Biochemist: The target is the putative HNH nuclease YajD: MRRFESYFSYYSHTIVWLFNLDLEVIDIARVRRCKYAGCRTFVDISDGYYCKEHADQAPKREVYSRTKYNKYTRNRSEDKREQYNFYRSKIWSSLRRVVLERDHYLCQYCLALGTVTPNSKIGDHVTPFEVAPELRTDPKNIATACRACDNAKRTLEQQIYGTGQGNTLHNQQLRLTVKEWALKIKHAREAL

The starting design is a 64-residue minibinder: QMEFENKEDFLRFASNVLDVGQNKAKILKKKNPELAKKVEKVIKELKPMFEGMLKEFEEEEAAQ

The two are predicted to dock like this:
Amino acid sequence: MRRFESYFSYYSHTIVWLFNLDLEVIDIARVRRCKYAGCRTFVDISDGYYCKEHADQAPKREVYSRTKYNKYTRNRSEDKREQYNFYRSKIWSSLRRVVLERDHYLCQYCLALGTVTPNSKIGDHVTPFEVAPELRTDPKNIATACRACDNAKRTLEQQIYGTGQGNTLHNQQLRLTVKEWALKIKHAREAL
Amino acid sequence: QMEFENKEDFLRFASNVLDVGQNKAKILKKKNPELAKKVEKVIKELKPMFEGMLKEFEEEEAAQ
């Protein structure tokens, strides 16, 4: 690992400014054709590879039974198997790549705090899969993360939502933005 | 602290920064030429910084 301390403080702020520069004036120029065979619909590159009509080419398990959360003992081994299978799917790998390219391989949690963490390759569900499985394929609910932020956020998710093995979910309606998560991650990492 | 595992990761990062800046400057040129000039100035400042960082990578490789 190569560190560049002599360049750190001056240019990192400039690079952050550059990436956070508002793009509202350029949104129309960023389209591609839907990846579904024969479809001619244009899709905003930030929304993924599939148009609204073919968005279901991601996992077809959009109808998820909420009664499983409260049916028995809050044992979620079946939900964990479904999550495991999703992250191994080709739909996920394609979606992850779209998000990484959108984010330029920069950790979005670090970027929200004014820090550049390049070569970040984790696709993180902003609202966890266990909490909002209906958002599992929504690119707006996925952010590129570095390992450190992913690890810290996972611990915070367990505390806030009760995610993880053997835990009971709570606060399931709570939605935090990337910035709100980043602030919580910063605070948690500073306490160490 | 900007850390890179290897030269390829650094080159990818540097390329992404410059490409993003150049594309934003192009798009802004018609709608906000003053902001476009500001972005172009930033790119001109970043290029020699990235070249210096690349040189440090190459010097480390040569020194074994």
């Amino acid at each position: 690992m190569r560190r560049f301390e002599s360049y750190f403080s001056y240019y990192s702020h400039t690079i952050v400014w550059l990436f956070n520069l508002d793009l509202e004036v350029i949104d129309i120029a960023r389209v591609r054709r839907c990846k579904y065979a024969g479809c001619r619909t244009f899709v905003d590159i930030s929304d993924g590879y599939y148009c609204k009509e073919h968005a279901d080419q991601a996992p077809k398990r959009e109808v998820y039974s909420r009664t499983k959360y409260n049916k028995y003992t809050r044992n979620r081994s079946e939900d964990k198997r479904e999550q495991y299978n999703f992250y191994r799917s080709k739909i996920w790998s394609s979606l992850r790549r779209v998000v990484l390219e959108r984010d330029h391989y920069l950790c979005q949690y670090c970027l929200a705090l004014g820090t550049v963490t390049p070569n970040s390759k984790i696709g993180d569900h902003v609202t966890p899969f266990e909490v909002a499985p209906e958002l599992r394929t929504d690119p707006k609910n996925i952010a590129t993360a570095c390992r450190a932020c992913d690890n810290a956020k996972r611990t915070l998710e367990q505390q806030i939502y009760g995610t993880g093995q053997g835990n009971t979910l709570h606060n399931q309606q709570l939605r935090l933005t990337v910035k709100e998560w980043a602030l919580k991650i910063k605070h948690a990492r500073e306490a160490l | 602290q900007m850390e890179f595992e290897n030269k390829e990761d650094f080159l990818r990062f540097a390329s992404n920064v410059l490409d993003v800046g150049q594309n934003k400057a192009k798009i802004l040129k018609k709608k906000n030429p003053e902001l476009a000039k500001k972005v172009e100035k930033v790119i001109k400042e970043l290029k020699p910084m990235f070249e210096g960082m690349l040189k440090e990578f190459e010097e480390e490789e040569a020194a074994q």

How does it sit on the target?

Structural biologist: All the structures and outcomes here are computed predictions, untested by experiment. The binder's opening loop pairs with the target's, as binder Met2 and Phe4 form backbone hydrogen bonds with target Phe4 and Arg2. In the binder's first helix, Phe13, Val17 and Val20 cover a patch around target Ile15 and Phe19. Its second helix runs along target Trp17, Tyr11 and Tyr7, ending with salt bridges to target Arg2. This design is our initial parent sequence.

Biochemist: How does Met2Phe/Leu35Phe affect affinity?

Structural biologist: Predicted affinity drops sharply. In the parent sequence, Met2 pairs with target Phe4, while Leu35, in the second helix, rests against target Trp17 and Leu21. Rigid aromatic rings may be hard to accommodate, but this design has no reliable pose to confirm that.

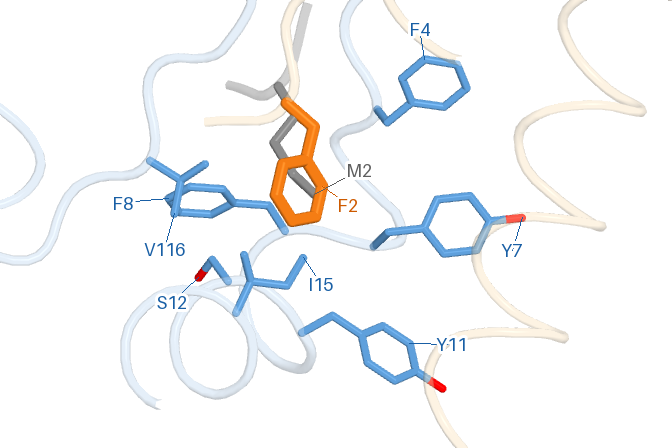
Binder Met2Phe, with the old side chain gray, the new one orange, and target residues including Phe4, Tyr7 and Phe8 blue. In every panel, a dashed line is a polar contact in that particular model; the text follows the consensus of the predictions, so the two can differ.

Biochemist: Which way, if any, does Leu35Phe/Glu56Gln move binding?

Structural biologist: Steeply downward, in the prediction. Binder Glu56, late in the second helix, forms a salt bridge with target Arg2 that neutral glutamine cannot keep. The new contacts are uncertain. Both designs containing Leu35Phe fare badly, which casts suspicion on that replacement without isolating it.

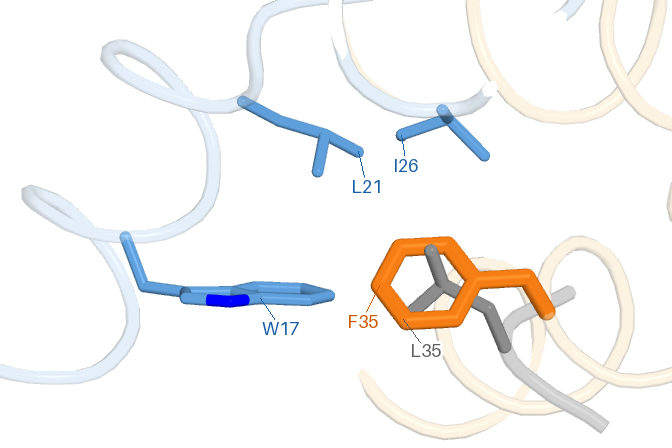
Binder Leu35Phe with target Trp17, Leu21 and Ile26.

Biochemist: Does Met2Ile/Arg12Gln impair binding?

Structural biologist: Yes, binding is predicted to weaken. Binder Arg12, in the first helix, lies near target Lys121, so removing its charge might ease repulsion. However, isoleucine branches close to the backbone and may fit the opening loop differently. Without a dependable pose, the loss stays unexplained.

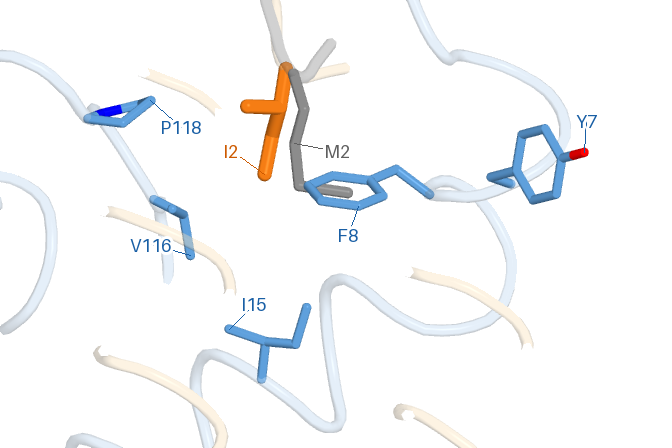
Binder Met2Ile with target Tyr7, Phe8 and Ile15.

Biochemist: What's the verdict on Met2Phe/Phe57Leu?

Structural biologist: Unfavorable, with weaker predicted binding. Binder Phe57, near the end of the second helix, lies against target Arg2 and Phe4. Leucine lacks the flat face that suits such neighbors, but the binder's placement is unresolved and Met2Phe could also be responsible.

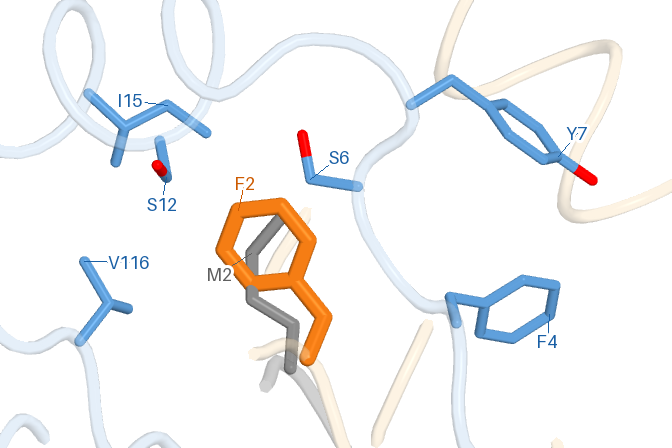
Binder Met2Phe with target Phe4, Ser6 and Tyr7.

Biochemist: What does Glu5Lys/Arg12Ile do to affinity?

Structural biologist: Computed affinity decreases. Binder Glu5, in the opening loop, only grazes target Met1, and lysine reverses its charge. Isoleucine removes the positive charge near target Lys121. No trustworthy pose emerges, and the old contacts offer little explanation.

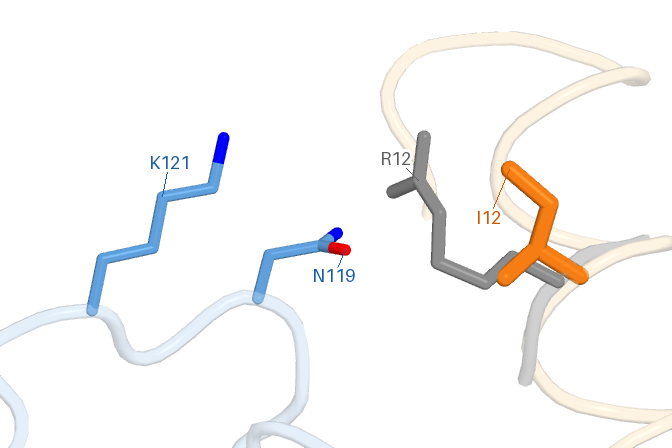
Binder Arg12Ile with target Asn119 and Lys121.

Biochemist: Where does Lys24Gln/Met53Val take binding?

Structural biologist: Downward, as modelled. Binder Lys24 reaches from the first helix to hydrogen-bond with the backbone of target Leu18, Phe19 and Leu21. Binder Met53, in the second helix, nestles against target Phe4 and Tyr7. Both replacements shorten the side chain and may leave those partners out of reach, though the new arrangement is uncertain.

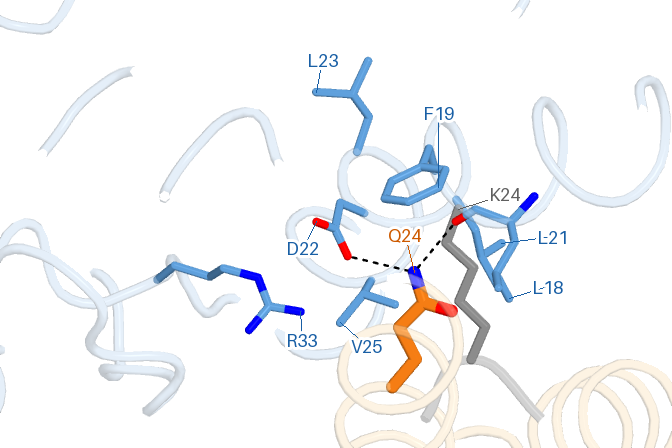
Binder Lys24Gln with target Leu18, Phe19 and Leu21.

Biochemist: Is binding impaired by Met2Leu/Arg12Ala?

Structural biologist: Yes, it is expected to suffer. Leucine could in principle keep the backbone bond to target Phe4, and alanine removes the like charge beside target Lys121. The binder cannot be placed reliably, so the cause is unclear. Evidently, dropping that charge does not guarantee improvement.

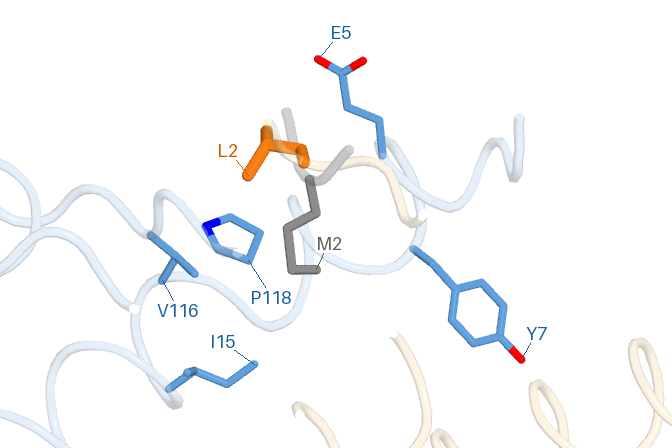
Binder Met2Leu with target Tyr7, Ile15 and Val116.

Biochemist: How do you judge Glu3Asn/Leu35Met?

Structural biologist: Unfavorably, as predicted binding is weaker. Binder Glu3 forms a salt bridge from the opening loop to target Arg3, which asparagine cannot supply. Methionine puts a more flexible chain at the position facing target Trp17. Either might matter, but there is no firm pose to consult.

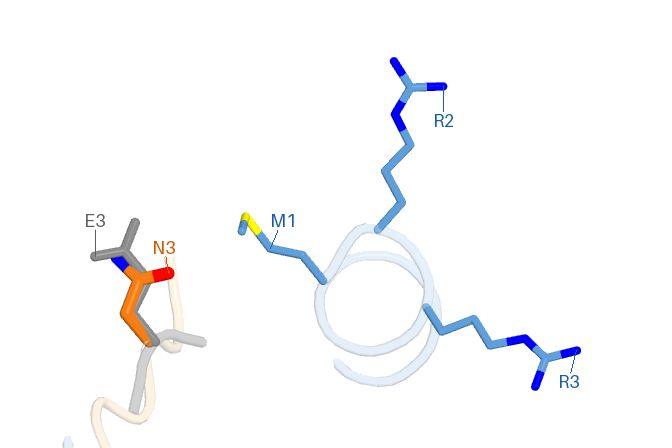
Binder Glu3Asn with target Met1, Arg2 and Arg3.

Biochemist: What effect does Val39Tyr/Glu56Gln have on affinity?

Structural biologist: Modelled affinity falls greatly. Binder Val39, in the second helix, sits against target Trp17, where tyrosine may be too bulky. Glutamine again forfeits the charge that pairs with target Arg2. These are inferences from the parent sequence, since this design's contacts are unsettled.

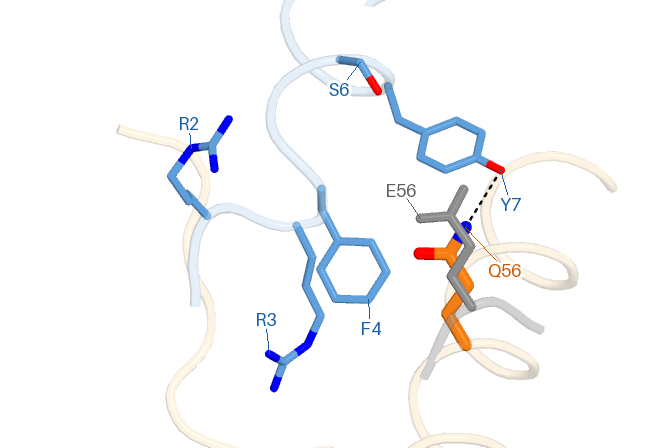
Binder Glu56Gln with target Arg2, Phe4 and Tyr7.

Biochemist: In what direction, if any, does Met2Leu/Asp19Met move binding?

Structural biologist: Strongly upward, in the prediction, and this becomes the parent sequence. Binder Leu2 keeps the backbone bond to target Phe4. In the first helix, Asp19 has no steady partner, whereas Met19 lies against target Asn119.

The pose also shifts. Binder Glu8 gains a hydrogen bond to target His104, and binder Leu11 meets target Leu106 and Leu111. Meanwhile, binder Phe4, Asp9 and Arg12 leave target Pro118, Asn119 and Lys121, respectively. A longer, uncharged side chain at position 19 plausibly favors this seating, which covers more of the target's leucine patch. Still, neither replacement appears alone, and Met2Leu also occurs in a poorer design, so the credit belongs to the pair.

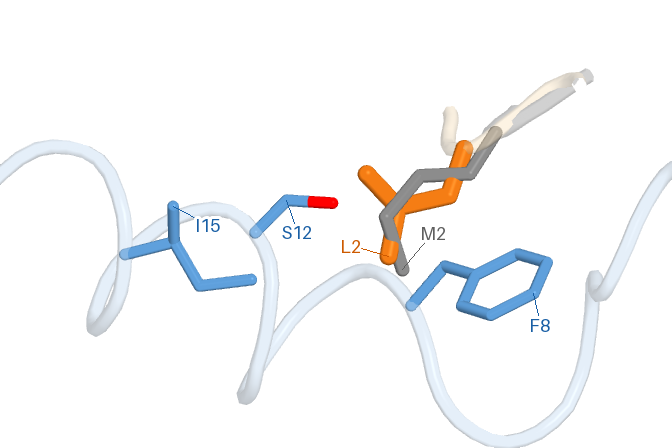
Binder Met2Leu with target Phe8, Ser12 and Ile15, the old binder laid onto the new pose.

Biochemist: Does Glu3Gln/Leu35Ile impair binding?

Structural biologist: No, predicted binding is about the same, and the parent sequence stays. Binder Gln3 still touches target Met1 and Arg3 but loses the salt bridge. Binder Ile35 keeps target Leu21 while losing Trp17 and Val25. Contacts gained elsewhere may compensate: binder Lys24 with target Leu21 and Leu23, and binder Val39 with target Leu18.

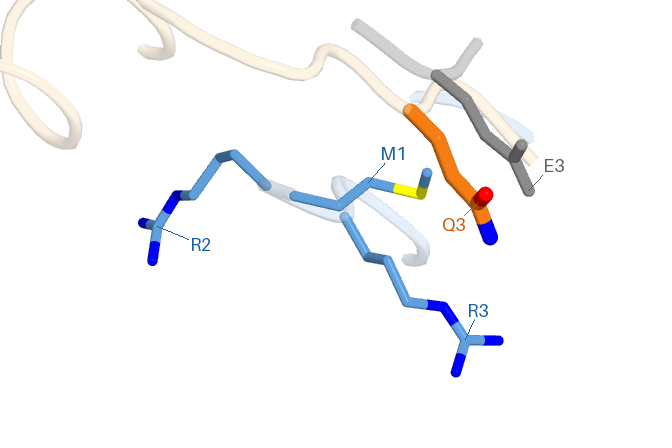
Binder Glu3Gln with target Met1, Arg2 and Arg3.

Biochemist: What's the binding verdict on Leu18Arg/Glu60Tyr?

Structural biologist: Unfavorable, with much weaker computed binding. Binder Leu18, in the first helix, lies against target Val116 and Pro118, while arginine finds no steady contact, probably because that nonpolar patch suits a charge poorly. At the second helix's end, Glu60 brushes target Arg2, and tyrosine merely brushes target Met1. The binder shifts, losing the contacts of its Glu8 and Leu11 with target His104, Leu106 and Leu111.

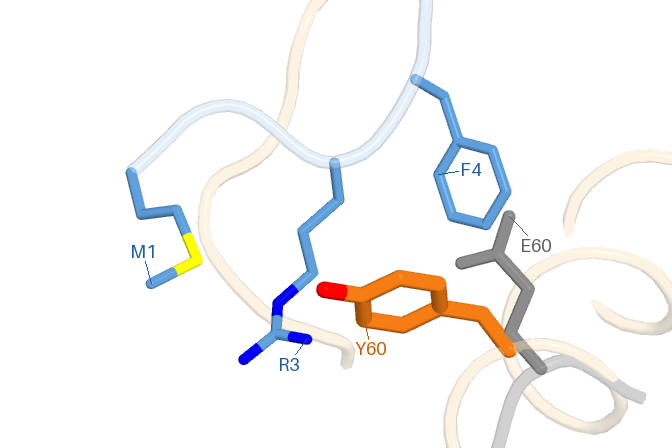
Binder Glu60Tyr with target Met1, Arg3 and Phe4, the old binder laid onto the new pose.

Biochemist: How does affinity respond to Glu5Arg/Leu54Asn?

Structural biologist: It is predicted to fall steeply. Binder Arg5 does more than the glutamate, touching target Met1 and Thr115 and hydrogen-bonding to Thr117, but it approaches the like charge of target Arg189. In the second helix, Leu54 rests on target Gly114, a contact that polar asparagine loses. The pose shifts and the same Glu8 and Leu11 contacts disappear from the binder, which may outweigh the opening loop's gains.

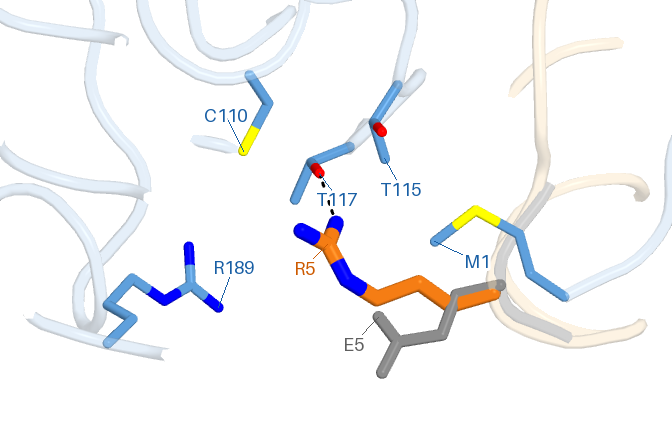
Binder Glu5Arg with target Met1, Thr115, Thr117 and Arg189, the old binder laid onto the new pose.

Biochemist: Which way, if any, does binding go with Glu8Asp/Glu58Met?

Structural biologist: Upward, as modelled, making this the parent sequence. In the first helix, Asp8 keeps the hydrogen bond to target His104 and now also sits against that residue. In the second, Glu58 hardly reaches target Leu111, whereas Met58 settles on target Gly114, and binder Leu54 gains contact with target Leu111. The shorter acid may fit more snugly, and methionine may cover the backbone that glycine leaves exposed. Their contributions cannot be separated.

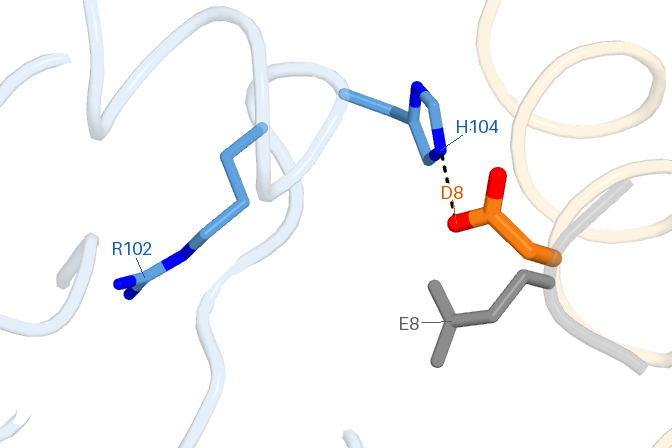
Binder Glu8Asp with target Arg102 and His104.

Biochemist: Is binding impaired by Arg12His/Glu56Leu?

Structural biologist: No, it is predicted to stay about level, so the parent sequence is kept. Binder His12 leans on target His104, as the arginine does in this pose. Binder Leu56 loses the salt bridge to target Arg2 but keeps contact with target Phe4, suggesting that nonpolar contact can suffice here.

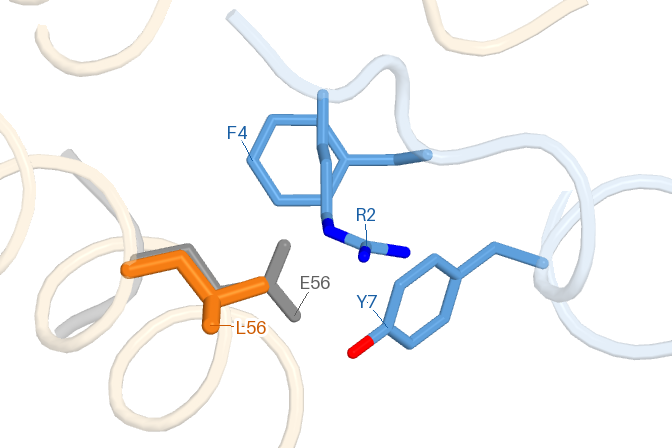
Binder Glu56Leu with target Arg2, Phe4 and Tyr7.

Biochemist: Which design comes out best overall?

Structural biologist: The one carrying Met2Leu/Glu8Asp/Asp19Met/Glu58Met, with a confidently modelled interface and far better predicted binding than the start: QLEFENKDDFLRFASNVLMVGQNKAKILKKKNPELAKKVEKVIKELKPMFEGMLKEFMEEEAAQ

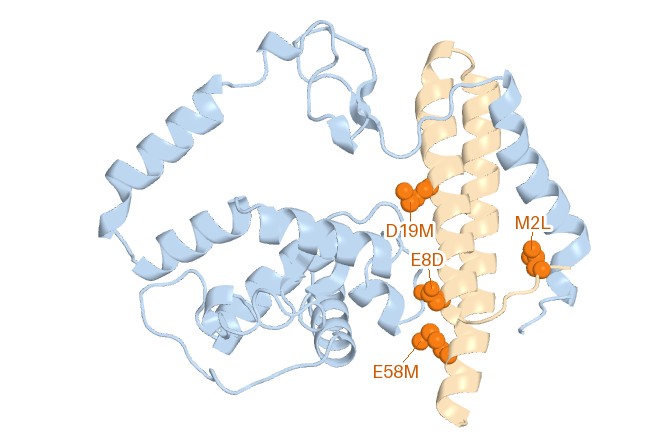
The final complex, with the target pale blue, the binder pale orange, and the side chains of Met2Leu/Glu8Asp/Asp19Met/Glu58Met as orange spheres.

Biochemist: So what does this target want from a binder?

Structural biologist: The predictions favor an opening loop that pairs its backbone with target Arg2 and Phe4, followed by two helices with largely nonpolar contact faces. On the first helix, they favor a short acid at position 8 for target His104, leucines at 11 and 18 for target Leu106, Leu111 and Pro118, methionine at 19 for target Tyr105 and Asn119, and lysine at 24 for the target's backbone. On the second, they favor modest aliphatic side chains at 35 and 39 beside target Trp17, methionine at 53 and phenylalanine at 57 around target Phe4, and nonpolar chains at 54 and 58 over target Gly114.

The salt bridges from binder positions 3 and 56 appear dispensable in the improved pose. The predictions disfavor designs with aromatic rings at binder positions 2, 35 or 39, a positive charge at 5 or 18, or a small polar residue at 54, although each of these lessons rests on paired replacements.